# A helical minibinder against a Burkholderiales protein-tyrosine-phosphatase

A tryptophan in a proline-flanked loop is the landmark of this site on a Burkholderiales protein-tyrosine-phosphatase. Beside it runs a short helix bearing a glutamate and several alanines, followed by an acidic loop. All structures and binding effects described here are computed, and none has been measured.

Target sequence: MLKKVLFMGVREASRVEPSQTTVVISILDQFEEHNRPPRLREFKDHLILNFVDTFEQPGEPHWPDRMSEAEHRAACTWDEDRAPELFDAQRIVEFVNRHHRATEAATLVVHCHGGVSRSAAVAQWVGETLGVPIPQLGDGVHALEGANPRVLRLLNTAAAGWAD

Starting binder, 77 residues: SNERLYRMADEVLAVAAERAAPSGDEDLLRDFQRQLAEILRRADRNPHPTEDEEREQRREVRRAFVRFLAEHRRRNA

Co-folded model of the target and the binder:
């Protein structure tokens, strides 16, 4: 069972001491990959994801929630700016639910580059959906101003499909 | 150089054409082709772009392609 969730930037995440009571979600884009914390394999479990901090703005076309392999290749082969997609959210939901439903107590650490938007969205979703405390906030506080709205929306969509 | 941009434009156009043909969305494909032609025309005026300029032009191509995909899916949902 997840007992708490922490969100942070990549520098702070690299200083977290590996533990068999900690699981990590690591979110960086392709240009940030060289900053990936080097000891992720020493934690109980980890999930590696690659996507940028894409904001959905009114009046502009939104990156689709799901793209075919051909569409993804055409749009993304040349580009560091891959938006989060539904399959990223599905992997997060599966990882989180697997560790929350396990008997063993665990801390979830979620990081991105800055610790402000991508990781905050995941932490907010975990807190709101599962009632898991976010100790960096106050008791019962799960809302994070910087939380990425697209990531949150995708997580909610993925969670609805997964629960069934 | 603009070589990556031209290749990306060819790739996204090929995918767009494959989507538009079965659904009869030739008007949507034509609008996308027109947007790409405009982006490439502007790129031709800058044969030695900086890395930031290259990235911005690829973002323009991707934005146009994303617009095409979103509208195609809306029409064919």
């Amino acid at each position: 069972m997840l007992k708490k969730v922490l969100f942070m930037g990549v520098r702070e995440a690299s200083r977290v001491e590996p533990s068999q009571t900690t699981v990590v979600i690591s979110i960086l884009d392709q240009f940030e990959e060289h900053n990936r914390p080097p000891r992720l394999r020493e934690f109980k479990d980890h999930l590696i994801l690659n996507f940028v901090d894409t904001f959905e703005q009114p009046g502009e076309p939104h990156w689709p929630d799901r793209m075919s392999e051909a569409e993804h290749r055409a749009a993304c082969t040349w580009d560091e700016d891959r938006a989060p997609e539904l399959f990223d959210a599905q992997r997060i939901v599966e990882f989180v639910n697997r560790h929350h439903r396990a008997t063993e107590a665990a801390t979830l650490v979620v990081h991105c580059h800055g610790g402000v938007s991508r990781s905050a969205a995941v932490a907010q979703w975990v807190g709101e959906t599962l009632g898991v405390p976010i100790p960096q906030l106050g008791d019962g506080v799960h809302a994070l101003e910087g939380a990425n709205p697209r990531v949150l929306r995708l997580l909610n969509t993925a969670a609805a499909g997964w629960a069934d | 150089s603009n070589e990556r941009l031209y290749r990306m434009a060819d790739e996204v156009l090929a995918v767009a054409a494959e989507r538009a043909a079965p659904s009869g969305d030739e008007d949507l494909l034509r609008d996308f082709q027109r947007q790409l032609a405009e982006i490439l025309r502007r790129a031709d005026r800058n044969p030695h772009p900086t890395e930031d300029e290259e990235r911005e032009q690829r973002r323009e191509v991707r934005r146009a392609f994303v617009r095409f995909l979103a509208e195609h899916r809306r029409r064919n949902a």

The binder presents helices 1 and 3 to the target's Trp63 loop, its Glu71–Ala75 helix and its acidic Asp79–Asp81 stretch. Every mutation is in the binder, and each variant is built on, and compared with, the best design so far.

## The target helix and the acidic loop

The first variant is Met8→Ser + Glu11→Ala + Phe65→Tyr + Val66→Tyr. On the target, Met8 touches Ala75 and Trp78, Glu11 touches Ala74, Phe65 covers Glu71 and Ala75, and Val66 meets Trp63 and Pro64. The variant ranks far lower and cannot be placed reliably. Adding hydroxyls to a largely nonpolar patch may be the cost, though no single mutation can be blamed.

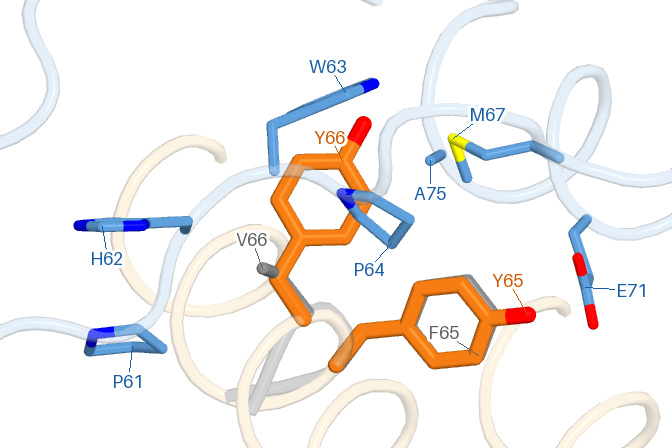
Val66→Tyr and Phe65→Tyr on the earlier pose near target Trp63 and Glu71, with old side chains gray, new ones orange and target residues blue. In every panel, a dashed line is a polar contact in that particular model; the text goes by what most predictions agree on, which may be fewer bonds.

Next comes Arg19→Glu + Arg55→Glu + Arg58→Met + Phe65→Asn. Arg19 forms a salt bridge with target Glu71, Arg55 and Arg58 pair with target Glu80, and Phe65 lies on the target helix. This combination is predicted to destabilize the complex severely, and no dependable pose emerges. It probably sets acid against acid while giving up aromatic packing.

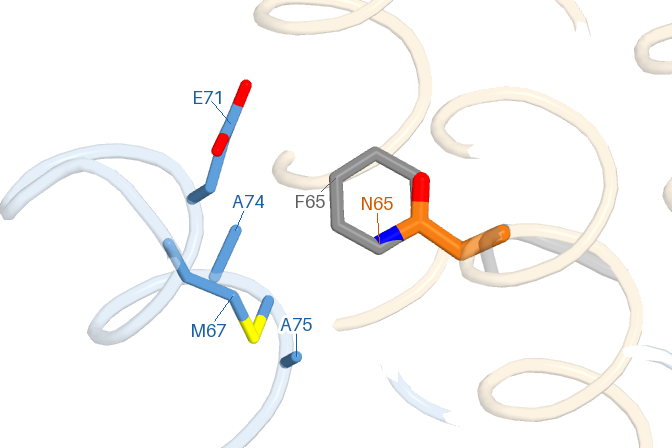
Phe65→Asn, overlaid on the earlier pose beside target Glu71 and Ala75.

Met8→Leu alone alters the side chain resting on target Ala75 and Trp78. It ranks lower, and the binder's placement becomes uncertain. Since leucine is also hydrophobic, methionine's reach or flexibility may matter here.

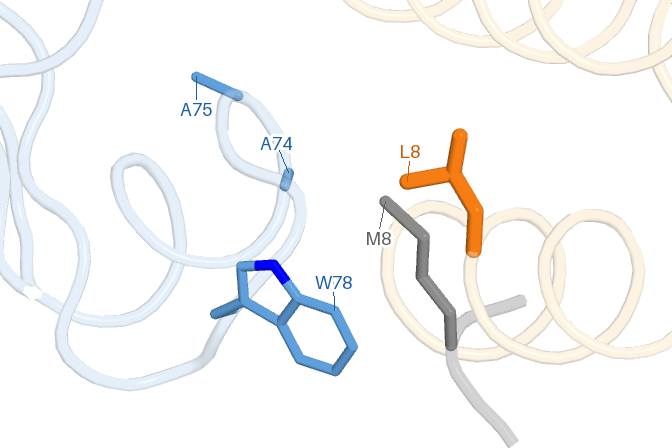
Met8→Leu with target Ala74, Ala75 and Trp78.

Arg19→Tyr + Arg59→Lys replaces an arginine that engages target Ser68 and Glu71, and another that pairs with target Asp81. The modelled interface improves greatly, and both mutations are carried forward. Tyr19 lies against Glu71 and hydrogen-bonds to it, Lys59 only grazes Asp81, and binder Arg62 gains a salt bridge to target Glu80. The tyrosine, a more rigid donor than arginine, is a plausible cause, but it is never tested alone.

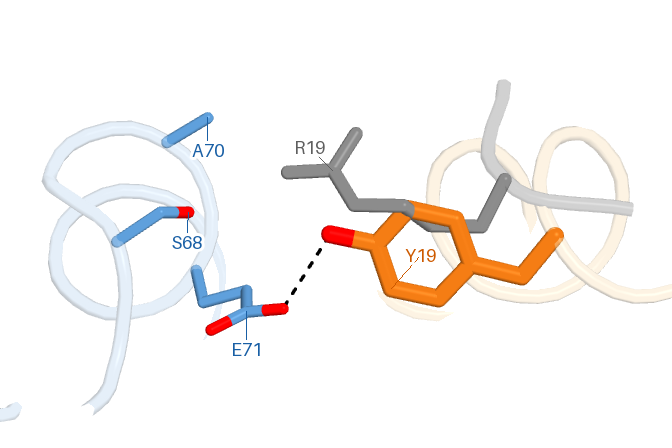
Arg19→Tyr with target Ser68, Ala70 and Glu71.

## The tryptophan loop and the neighbouring alanines

Lys59→Leu + Arg62→Ala + Val66→Ile + Leu69→Val runs along helix 3. Lys59 skims target Asp81, while Arg62 touches target Trp63 and Thr77, hydrogen-bonds to the Ala75 backbone and pairs with Glu80 and Asp81. Val66 meets target Trp63, and Leu69 meets target Pro64 and Glu71. The set is expected to hurt badly and yields no convincing complex. I suspect the loss of Arg62, which ties both loops to the helix, although its effect is not isolated.

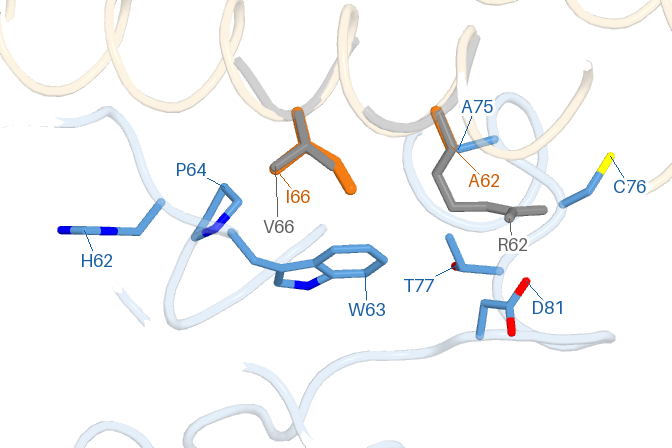
Arg62→Ala and Val66→Ile on the earlier pose, near target Trp63, Ala75 and Asp81.

Glu11→Tyr puts a ring where helix 1 rests on target Ala74. It ranks far lower. Tyr11 keeps Ala74 and reaches target Thr77 and Trp78, while binder Leu69 leaves target Pro64. These contacts do not explain so large a drop, and they show that touching more of the target need not help.

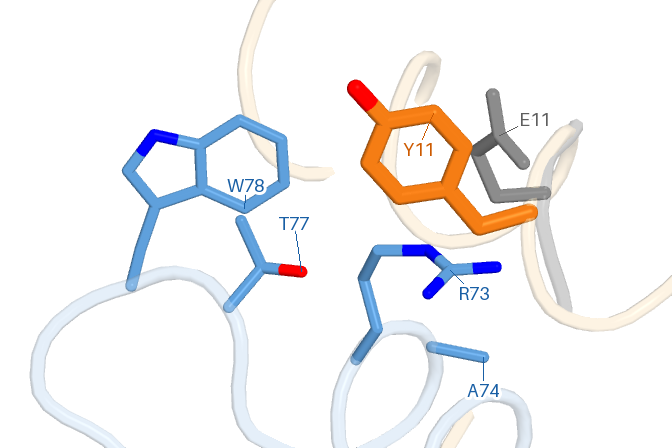
Glu11→Tyr with target Ala74, Thr77 and Trp78.

Val66→Phe puts a ring where helix 3 rests on target Trp63. It is predicted to stabilize the complex and joins the best design so far. Phe66 spans target Trp63, Pro64 and Met67, and binder Arg62 settles against target Ala75, although binder Leu69 and Arg73 lose Pro64. The broad ring probably covers nonpolar loop surface that valine leaves open.

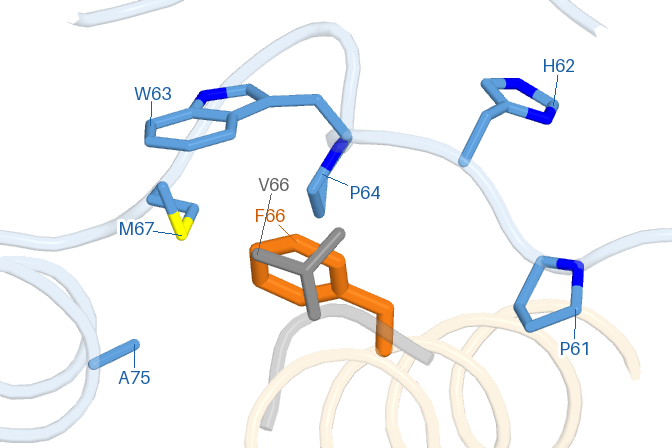
Val66→Phe with target Trp63, Pro64 and Met67.

Met8→Leu + Phe66→Asn + Arg67→Ile + Leu69→Phe changes that ring along with the residues touching target Ala75, Pro61 and Glu71. The modelled interface deteriorates sharply, leaving no trustworthy pose. Small, polar asparagine seems a poor partner for the loop, but Met8→Leu has already ranked lower by itself and may contribute.

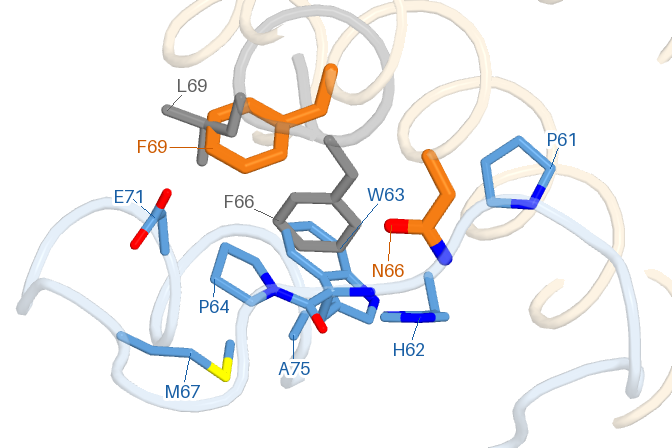
Phe66→Asn and Leu69→Phe with target Trp63, Pro64 and Glu71.

## Around target Glu71, Ala74 and Ala75

In Glu11→Ala + Asp31→Arg, the glutamate touches target Ala74, whereas the aspartate, on helix 2, has no lasting partner on the target. The ranking is essentially unchanged, and the variant is not kept. Ala11 still meets Ala74 and Arg31 stays out of the interface, which suggests that position 11 does not need its carboxylate.

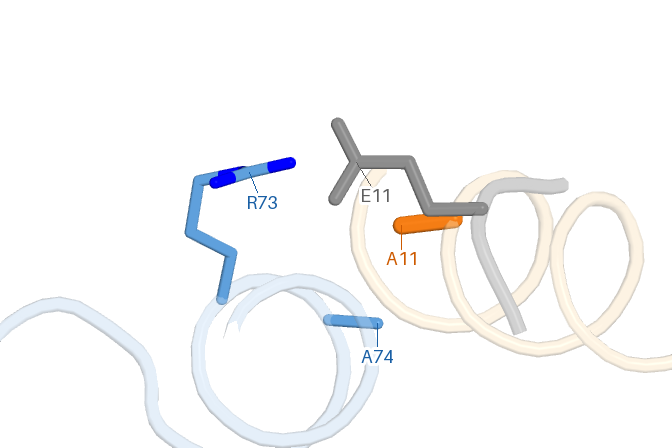
Glu11→Ala with target Arg73 and Ala74.

Met8→Gln + Phe65→Tyr alters two residues lying on target Ala75, with Phe65 also covering target Glu71. The pair is expected to hurt considerably. Gln8 makes only glancing contact, Tyr65 hydrogen-bonds to the Glu71 backbone and sits over target Ala74 and Ala75, and binder Arg62 loses its packing on Ala75. The new hydrogen bond may not repay the cost of stripping water from polar groups.

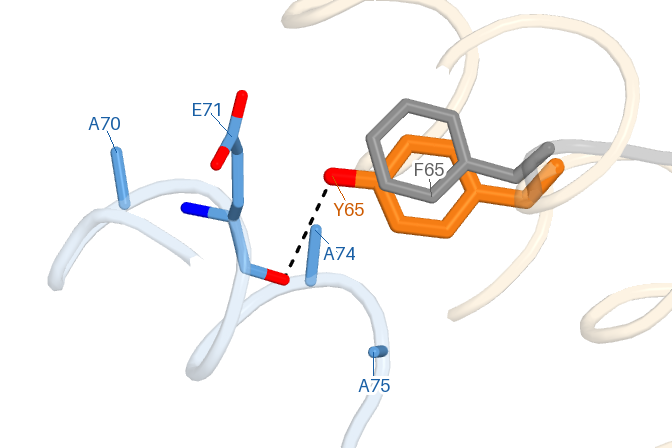
Phe65→Tyr with target Glu71, Ala74 and Ala75.

Met8→Phe + Arg73→Tyr replaces the methionine on target Ala75 and an arginine that pairs with target Glu71 and hydrogen-bonds to the backbone of target Arg66. This variant ranks much lower, with no well-defined binding mode. Tyrosine cannot supply the salt bridge, and phenylalanine may be too bulky or rigid at position 8.

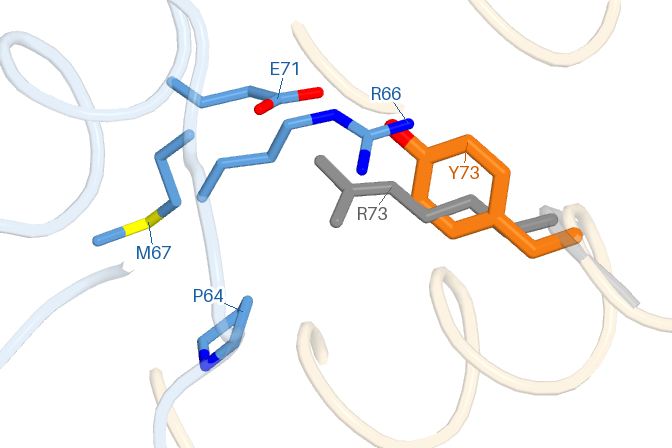
Arg73→Tyr, superimposed on the earlier pose near target Arg66 and Glu71.

Of the positions in Leu5→Thr + Arg7→Glu + Glu11→Ala + Asn76→Gln, only Glu11 now touches the target consistently, at Ala74. The variant ranks higher, and all four mutations are kept. Ala11 holds that contact, binder Arg4 gains a salt bridge to target Asp79, and binder Val12 reaches target Ala75 as Met8 withdraws. Helix 1 may have shifted a little, but the contacts do not reveal which mutation is responsible.

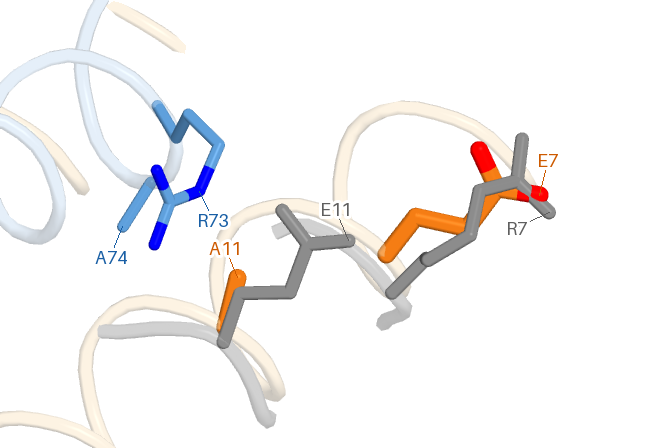
Glu11→Ala and Arg7→Glu with target Arg73 and Ala74.

## Helix 3 across the site

The next variant is Ala11→Gly + Arg63→Glu + Phe66→Leu + Arg73→Glu. Ala11 touches target Ala74, Arg63 brushes target Pro61, Phe66 now covers target His62, Trp63, Pro64 and Met67, and Arg73 holds target Arg66 and Glu71. A large destabilization is predicted. Gly11 scarcely reaches Ala74, Glu63 sits near the like-charged target Glu60, Leu66 gains Pro61 but misses Pro64 and Met67, and Glu73 disengages. Repulsion and poorer packing probably add up.

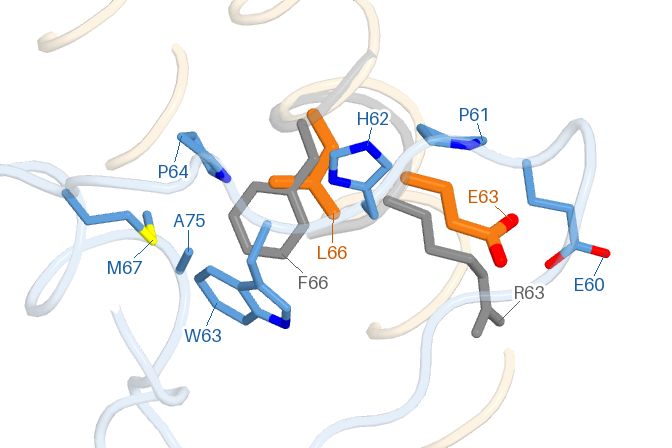
Phe66→Leu and Arg63→Glu with target Glu60, Pro61 and Trp63.

Phe65→Lys + Phe66→Tyr changes the adjacent rings that cover the target helix and the Trp63 loop. The modelled interface deteriorates greatly, and the binder finds no reliable position. Lysine could in principle pair with target Glu71, but burying its charge over Ala75 may be costly, as may a hydroxyl against the loop.

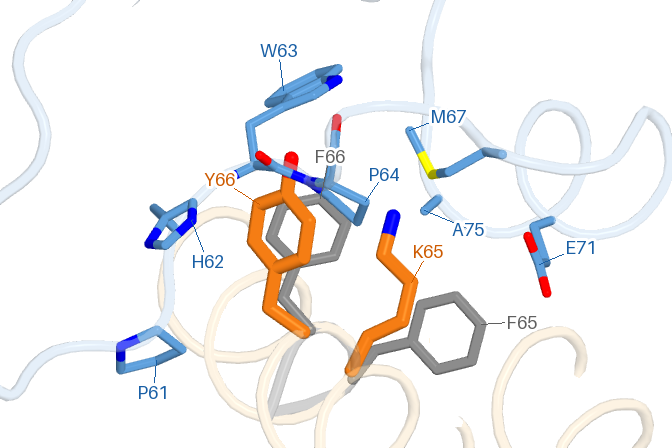
Phe66→Tyr and Phe65→Lys on the earlier pose, with target Trp63, Glu71 and Ala75.

In Met8→Val + Arg58→Ile + Phe66→His + Arg67→Glu, Met8 starts with only marginal contact, Arg58 pairs with target Glu80, Phe66 covers the target's Trp63 loop, and Arg67 leans on target Pro61. The result ranks far lower, and its pose is unresolved. A lost salt bridge, a more polar ring and extra negative charge near an acidic surface could all contribute.

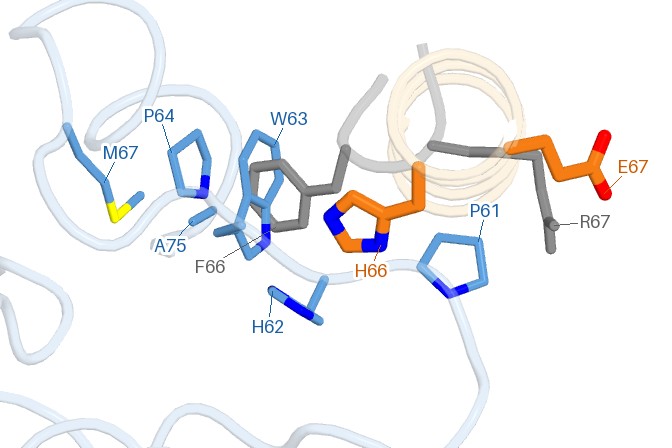
Phe66→His and Arg67→Glu with target Pro61, Trp63 and Pro64.

## The whole interface

The best design overall carries Leu5→Thr + Arg7→Glu + Glu11→Ala + Arg19→Tyr + Arg59→Lys + Val66→Phe + Asn76→Gln. It ranks far higher than the start, and its interface is predicted with confidence.

Final sequence: SNERTYEMADAVLAVAAEYAAPSGDEDLLRDFQRQLAEILRRADRNPHPTEDEEREQRKEVRRAFFRFLAEHRRRQA

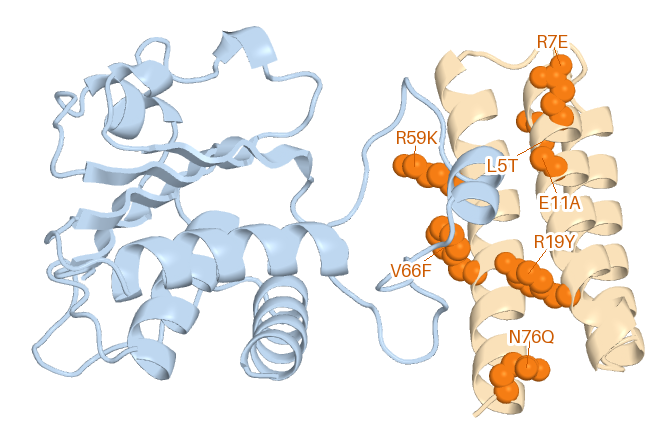
The final complex, with the target pale blue, the binder pale orange and side chains that differ from the start as orange spheres.

The predictions favor a nonpolar, aromatic centre, with binder Phe66 on the target's Trp63 loop and binder Phe65 over target Glu71 and Ala75. Phe66 has the cleanest support because it is tested alone. Around this centre they favor hydrogen-bond donors and positive charges facing the target's acids: binder Tyr19 and Arg73 at Glu71, Arg58 and Arg62 at Glu80, and Arg4 at Asp79. Against the target's alanines, the small binder residues Ala11 and Val12 fit well in the model, and Met8 is best retained, since every variant replacing it ranks lower.

The predictions disfavor tyrosine at binder position 11, polar replacements at 65 and 66, and the loss of the helix 3 arginines at 58, 62 and 73. New acids facing the target's own also fare poorly. Apart from position 11, those warnings rest on combined mutations, so they are firmer as a pattern than for any one residue.